# Side-chain changes in a nanobody against an Actinomycetota UPF0235 protein

A lone glutamate sits on a helix among the nonpolar side chains and arginines of this site on the target, the UPF0235 protein SAMN06264365_102498 from Actinomycetota.

Target sequence: MARREVPSGVSVPVRVRPGAGRTRVGGRYAGPRGPALIVAVGAPAVDGKATEAVRRALADALGVRPAEVALRIGATSRDKVFTVDAPAADLEPILARLLGA

Starting nanobody (VHH): QVQLQESGGGLVQPGGSLRLSCAASGFTLSNYLTYWVRQAPGEGREWVSVIGPKGGTTYYADSVKGRFTIARDNVKNTLYLLMDSLKSDDTAVYYCAALRTSPGSPVFILHWGQGTQVTVSS

Structure prediction before any mutation:
């Protein structure tokens, strides 16, 4: 345990659009906690299915594994916050591109 | 009073050059990832170029690579976009932005400018 480095998680506020025709990550939404990344998924907003679909879509868009993405806030809300277990320096350029779309 | 203010846009002929400036007030740009985004009439926004907080790492969209240069002057607290070999496809409103994520904070810190028009027309 002492030899394993676990980087601090980067918090990524997300606005979920469930029931979309296709998965899309991109765009900026003015949410209750400020700017949020829009994530559209086909999964319905039932039994955590949308949350799991968003987690996978976010991981893919950021170039990390799903295991590195965890829900932090908003289990029953379209306004969610995920933590991503990767260095901020690696994620921020990708986030800037996605928020600019 | 946090603000980003773009300037330097205008009308230019194809093949010409422009330098956009983005002056920050109320916060320090060197603490942020800073970038340019553009939006052409009737189109979605397109990211253009990104420079990291320490200024060592830069990224460019394929559509502008080799023609545009992003730079930041931390003393003047100003972000620049040097645009060469301009084409009609570069016509857009250009926005600057500053992003910081923070450990332990559930929010993005994102500042966005008002935009400056660039028009490339013969």
């Amino acid at each position: 345990m002492a030899r394993r480095e676990v980087p601090s998680g980067v918090s990524v506020p997300v606005r979920v659009r469930p029931g979309a025709g296709r998965t899309r990550v991109g765009g900026r939404y003015a949410g209750p906690r400020g700017p949020a990344l829009i994530v559209a998924v086909g999964a319905p907003a039932v039994d955590g299915k949308a949350t799991e679909a968003v987690r996978r879509a976010l991981a893919d868009a950021l170039g990390v594994r799903p295991a590195e993405v965890a829900l932090r806030i908003g289990a029953t809300s379209r306004d969610k916050v995920f933590t991503v277990d990767a260095p901020a320096a690696d994620l921020e350029p990708i986030l800037a591109r996605l928020l600019g779309a | 009073q946090v603000q980003l203010q773009e300037s330097g846009g205008g009308l230019v002929q194809p093949g010409g050059s422009l330098r956009l400036s983005c002056a920050a007030s109320g916060f320090t740009l060197s603490n942020y990832l800073t970038y340019w985004v553009r939006q052409a009439p009737g189109e979605g926004r397109e990211w253009v170029s990104v420079i990291g907080p320490k200024g060592g790492t830069t990224y460019y969209a394929d559509s502008v690579k080799g023609r545009f240069t992003i730079a930041r002057d931390n003393v003047k607290n100003t972000l620049y976009l040097l645009m060469d070999s301009l084409k009609s496809d570069d016509t857009a409103v250009y926005y600057c932005a500053a992003l910081r994520t923070s450990p332990g904070s559930p929010v993005f810190i994102l500042h966005w400018g008002q935009g400056t028009q660039v028009t490339v027309s013969s």

All structures and outcomes here are computed predictions, not laboratory measurements. Numbering runs sequentially along each chain, without an antibody scheme.

At the start, the binder's CDR1 and CDR2 loops meet the target helix that carries this glutamate, Glu92. CDR3 spans the helix and nearby strands, while the framework touches target Arg28 and Arg97. Each trial alters the running best, initially the starting design.

## Trial 1: tyrosine 35 to valine

On a budget reserved for improved binding, does tyrosine 35 to valine qualify?

Prediction: It doesn't; binding falls sharply. Binder Tyr35, in CDR1, rests against Ala96 on the target helix. With valine, the binder cannot be placed reliably, possibly because the ring's packing is lost. Tyrosine stays.

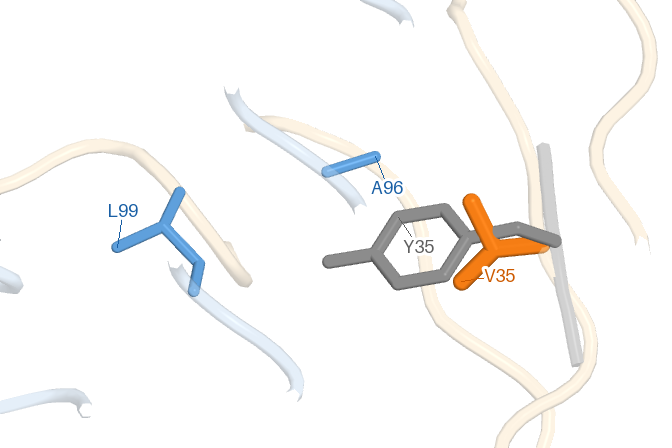
Tyrosine 35 (gray) to valine (orange), overlaid on the earlier pose, with target Ala96 and Leu99 (blue). The close-ups each come from a single predicted structure, whose polar contacts are dashed; some don't hold up in repeat predictions, and the text doesn't count them.

## Trial 2: leucine 33 to glutamate

Is binding worse or better with leucine 33 to glutamate?

Prediction: Far worse. Leu33 in CDR1 lies against target Glu92 and Pro93, whereas the variant has no dependable pose. A negative charge beside Glu92 probably brings repulsion, and the change is dropped.

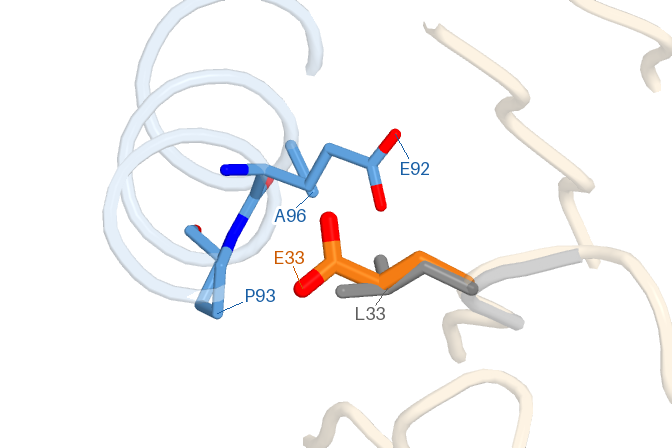
Leucine 33 to glutamate, overlaid on the earlier pose, with target Glu92, Pro93 and Ala96.

## Trial 3: tyrosine 35 to tryptophan, proline 106 to arginine

Would tyrosine 35 to tryptophan with proline 106 to arginine strengthen the binder's grip?

Prediction: No, the pair weakens it greatly. In the running best, Tyr35 meets target Ala96, and Pro106 in CDR3 meets target Ile73 and Val81. The variant's placement is uncertain. Tryptophan may crowd the helix, or arginine may suit the nonpolar strand patch poorly. Neither is kept.

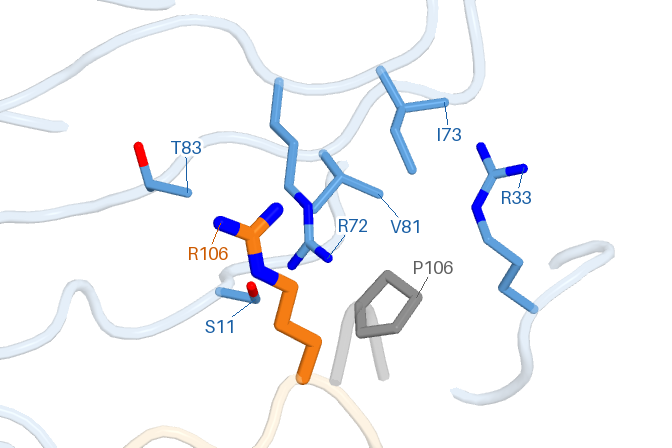
Proline 106 to arginine, overlaid on the earlier pose, with target Arg33, Arg72, Ile73 and Val81.

## Trial 4: proline 106 to isoleucine, leucine 110 to tyrosine

If only improvements earn a place, does proline 106 to isoleucine with leucine 110 to tyrosine qualify?

Prediction: It doesn't; binding goes down. In CDR3, Ile106 keeps target Ile73 and Val81 and adds Arg33, while Tyr110 keeps target Pro35 and adds Arg28. The extra contacts do not explain the decline, and neither change can be singled out. Both are dropped.

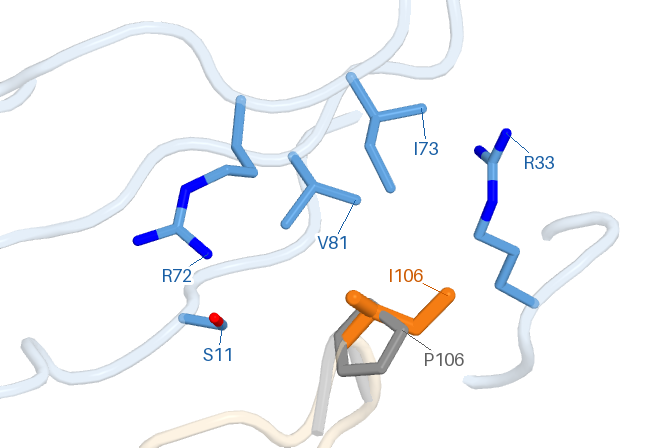
Proline 106 to isoleucine, with target Arg33, Ile73 and Val81.

## Trial 5: leucine 99 to serine, phenylalanine 108 to valine

Is binding worse or better with leucine 99 to serine and phenylalanine 108 to valine?

Prediction: Much worse. Both original CDR3 residues touch target Leu95 and Leu99. The binder's leucine also reaches target Ala96, and its phenylalanine reaches target Val12 and Pro13. Shrinking both leaves no reliable pose, probably by removing much of the hydrophobic core of the interface. The originals stay.

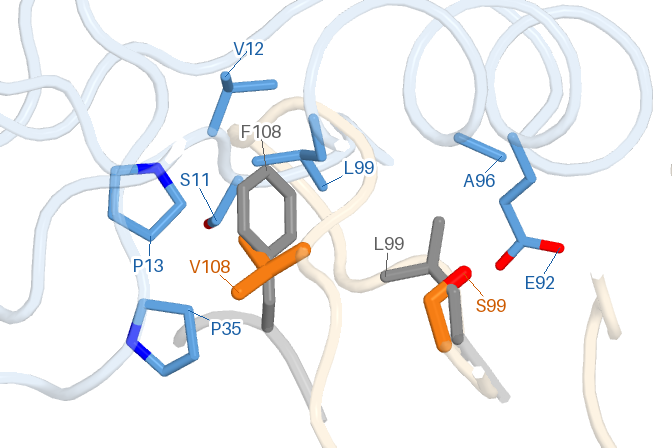
Leucine 99 to serine and phenylalanine 108 to valine, overlaid on the earlier pose, with target Val12, Pro13, Ala96 and Leu99.

## Trial 6: proline 106 to leucine

Would proline 106 to leucine tighten the grip?

Prediction: No, binding stays roughly where it was. Leucine still touches target Ile73 and trades Val81 for Arg72, which suggests a comparable amount of packing on the strands. Proline remains.

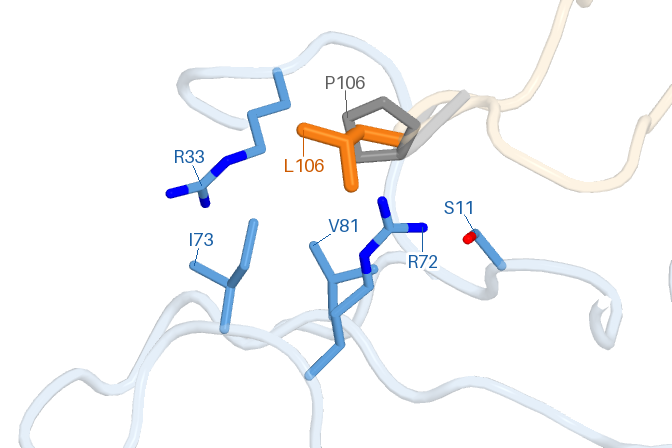
Proline 106 to leucine, with target Arg72, Ile73 and Val81.

## Trial 7: leucine 99 to valine

With funds only for stronger binders, does leucine 99 to valine qualify?

Prediction: It doesn't; binding drops steeply. Binder Leu99 covers target Leu95, Ala96 and Leu99, but the valine variant has no trustworthy placement. Valine is also nonpolar, yet may be too short to reach across this helix face. Leucine stays.

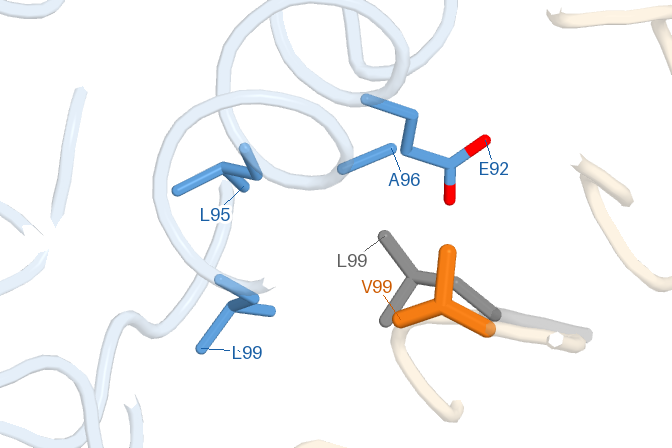
Binder leucine 99 to valine, with target Leu95, Ala96 and Leu99.

## Trial 8: leucine 33 to isoleucine

Is binding worse or better with leucine 33 to isoleucine?

Prediction: Better. Both side chains touch target Glu92 and Pro93, so the contacts do not explain the gain. Branching nearer the backbone may fit the helix more snugly. Ile33 joins the running best.

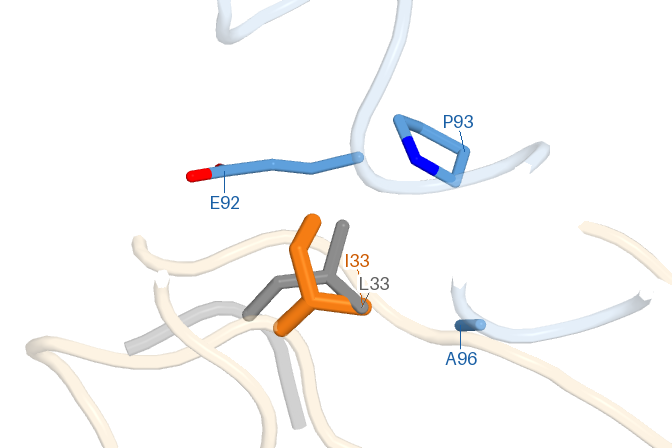
Leucine 33 to isoleucine, with target Glu92, Pro93 and Ala96.

## Trial 9: phenylalanine 108 to threonine

Would phenylalanine 108 to threonine strengthen the binder's hold?

Prediction: No, it weakens it severely. The ring bridges target Val12 and Pro13 on a strand and Leu95 and Leu99 on the helix. Small, polar threonine probably cannot fill that space, and no convincing pose emerges. Phenylalanine stays.

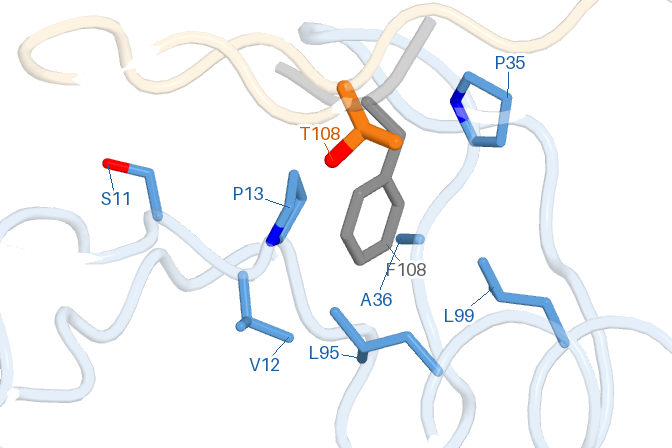
Phenylalanine 108 to threonine, with target Val12, Pro13, Leu95 and Leu99.

## Trial 10: threonine 101 to isoleucine

If the budget covers only gains, does threonine 101 to isoleucine qualify?

Prediction: It doesn't; binding goes down. Thr101 in CDR3 touches target Val10 and Glu92, hydrogen bonding to the glutamate through both side chain and backbone. Isoleucine adds target Ala88 but loses both bonds, and binder Val107 leaves target Arg33. The bonds seem worth more than the added packing, so threonine stays.

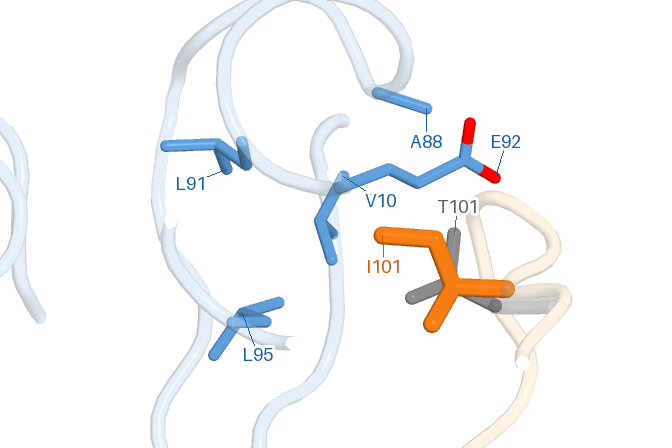
Threonine 101 to isoleucine, with target Val10, Ala88 and Glu92.

## Trial 11: phenylalanine 108 to leucine

Is binding worse or better with phenylalanine 108 to leucine?

Prediction: Worse. Leucine keeps target Pro13 but loses Val12, Leu95 and Leu99. It costs less than threonine, plausibly because it is larger and nonpolar, but appears to lack the ring's span. The change is dropped.

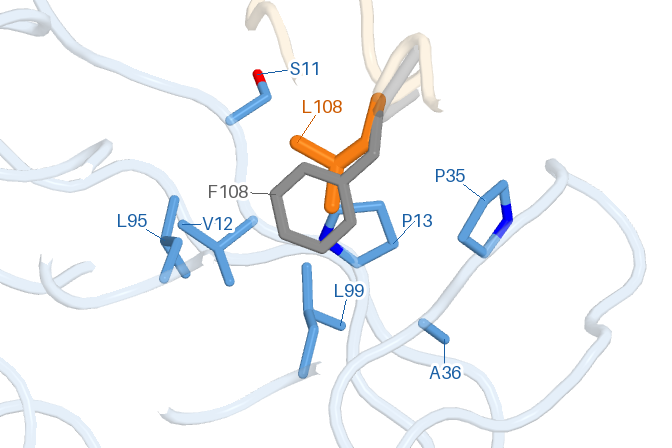
Phenylalanine 108 to leucine, with target Val12, Pro13, Leu95 and Leu99.

## Trial 12: leucine 99 to isoleucine

Would leucine 99 to isoleucine firm up the grip?

Prediction: No, it weakens it. Isoleucine holds on to target Ala96 but loses Leu95 and Leu99. Since the isomers are equal in size, shape is the likely cause: like valine, isoleucine branches next to the backbone. Leucine remains.

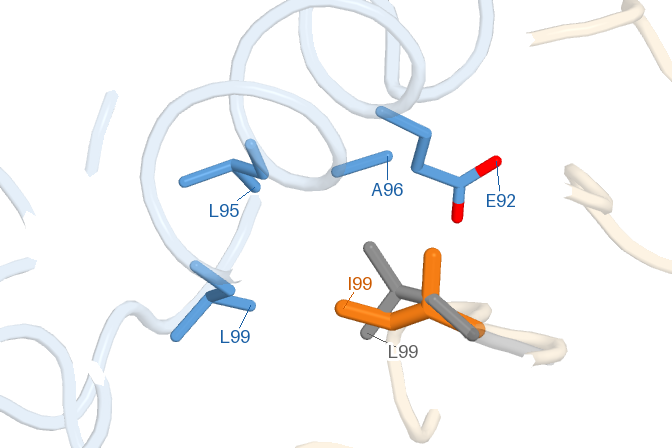
Binder leucine 99 to isoleucine, with target Leu95, Ala96 and Leu99.

## Trial 13: valine 50 to threonine, glycine 104 to asparagine

With room only for improvements, does valine 50 to threonine with glycine 104 to asparagine qualify?

Prediction: It qualifies; binding goes up. In CDR2, Val50 grazes target Ala96 and Arg97, and threonine grazes only Ala96. In CDR3, Gly104 has no consistent partner, while asparagine brushes target Arg72. Binder Phe108 also gains target Ala36, perhaps through a small loop shift. Neither change can be credited alone, and both carry forward.

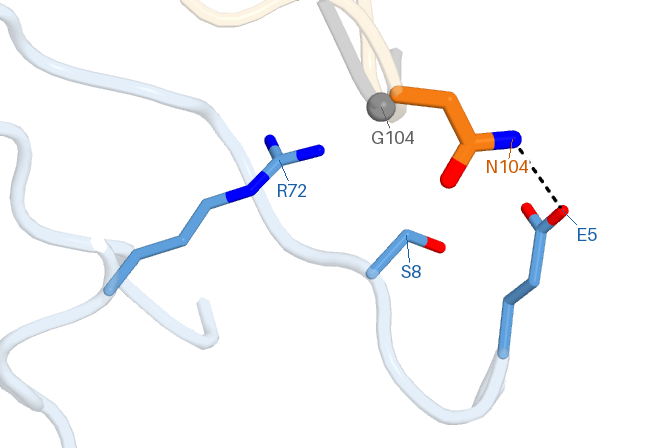
Glycine 104 to asparagine, with target Glu5, Ser8 and Arg72.

## Trial 14: tyrosine 35 to aspartate

Is binding worse or better with tyrosine 35 to aspartate?

Prediction: Far worse. Replacing the ring that rests on target Ala96 leaves the binder's position unresolved. Burying a charge against this nonpolar spot is probably costly. Tyrosine stays.

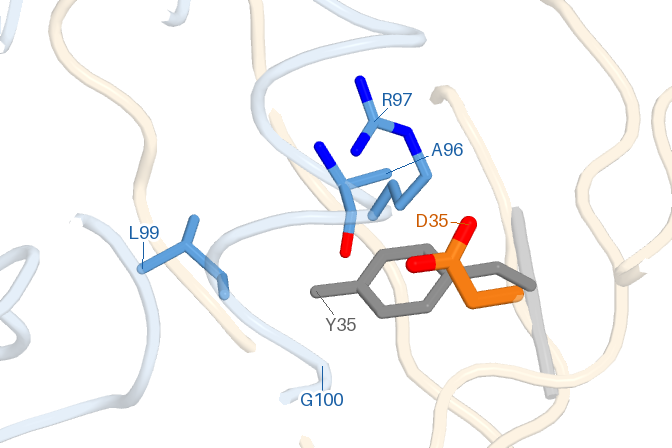
Tyrosine 35 to aspartate, overlaid on the earlier pose, with target Ala96, Arg97, Leu99 and Gly100.

## Trial 15: tyrosine 35 to threonine, serine 102 to aspartate

Would tyrosine 35 to threonine with serine 102 to aspartate strengthen the grip?

Prediction: No, binding is about level. Threonine only skims target Ala96, where tyrosine packs. In CDR3, aspartate gives up serine's faint contact with target Val10 and Ser11, and binder Ser105 loses its backbone hydrogen bond to Ser11. The contacts do not explain why this pair is tolerated when valine or aspartate at 35 is not, but a ring there is evidently not always required. Neither change is kept.

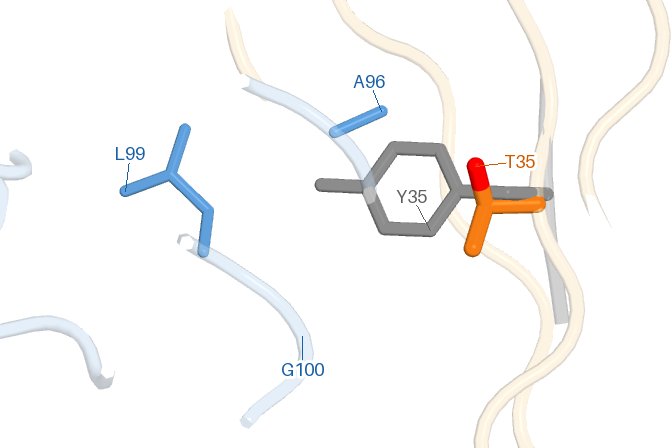
Tyrosine 35 to threonine, with target Ala96, Leu99 and Gly100.

## Trial 16: threonine 101 to phenylalanine

If only tighter binding is worth paying for, does threonine 101 to phenylalanine qualify?

Prediction: It doesn't; binding falls a long way. The ring adds target Ala88, Leu91 and Leu95 but forfeits the hydrogen bonds to Glu92. Binder Ser105 loses its bond to target Ser11, and binder Phe108 trades target Ala36 for Pro35. The bulk may displace the loop, compounding the loss seen with isoleucine. Threonine stays.

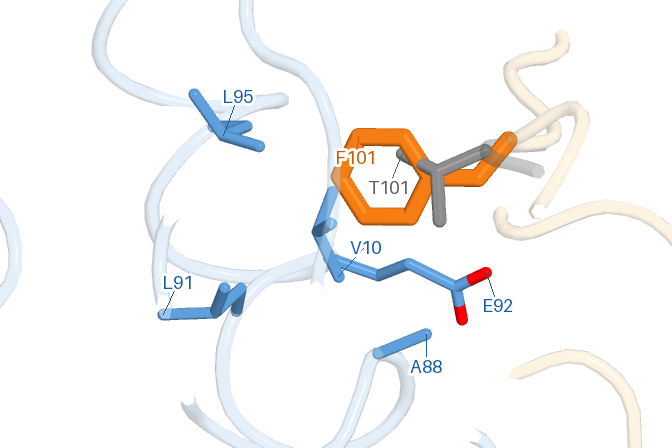
Threonine 101 to phenylalanine, with target Val10, Ala88, Leu91, Glu92 and Leu95.

## Trial 17: proline 103 to arginine

Is binding worse or better with proline 103 to arginine?

Prediction: Better. Pro103 in CDR3 only brushes target Ser8, Gly9, Ser11 and Arg72. Arginine lies along target Gly9 and Val10 and hydrogen bonds to the backbone of Ser8 and Ala86. Its length and hydrogen bond donors probably let it link these two target loops. Binder Leu110 also gains target Arg28. Arg103 is kept.

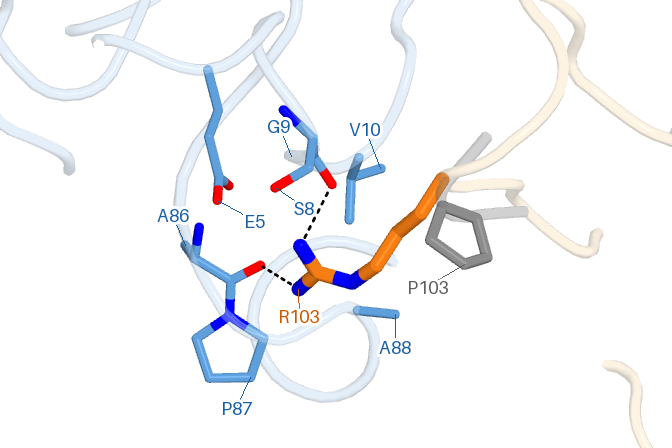
Proline 103 to arginine, with target Ser8, Gly9, Val10 and Ala86.

## The overall best

The best design combines leucine 33 to isoleucine, valine 50 to threonine, proline 103 to arginine and glycine 104 to asparagine. It is predicted to bind far better than the start, and its interface is modelled with confidence.

Final sequence: QVQLQESGGGLVQPGGSLRLSCAASGFTLSNYITYWVRQAPGEGREWVSTIGPKGGTTYYADSVKGRFTIARDNVKNTLYLLMDSLKSDDTAVYYCAALRTSRNSPVFILHWGQGTQVTVSS

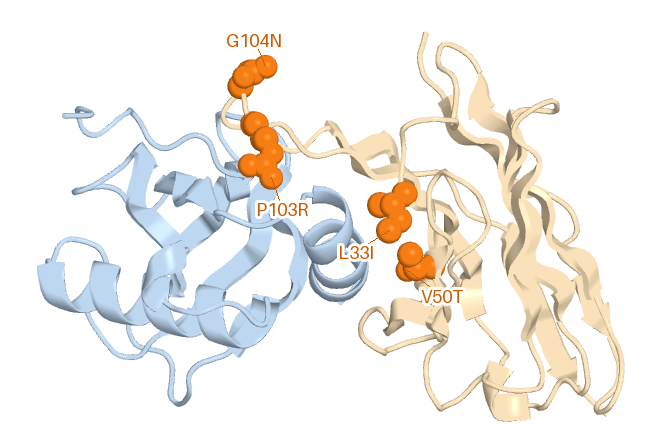
The final complex, with the target pale blue, the binder pale orange and side chains that differ from the start as orange spheres.

## What this target wants from a binder

The predictions favor a closely fitted hydrophobic core, with leucine at binder position 99 against the helix and phenylalanine at 108 bridging helix and strands. In CDR1, they favor isoleucine at 33 beside target Glu92 and Pro93, and tyrosine is the safest choice at 35, although threonine is tolerated alongside Asp102. Position 106 accepts proline or leucine.

Around that core, they favor hydrogen bond donors: threonine at 101 for target Glu92, and arginine at 103 for the backbone of the target's loops. Binder Thr50 and Asn104 are supported only as a pair.

They disfavor acidic residues at binder positions 33 and 35, valine or isoleucine at 99, smaller side chains at 108, and nonpolar bulk at 101. Touching more target residues does not by itself improve predicted binding, especially when hydrogen bonds are lost in exchange.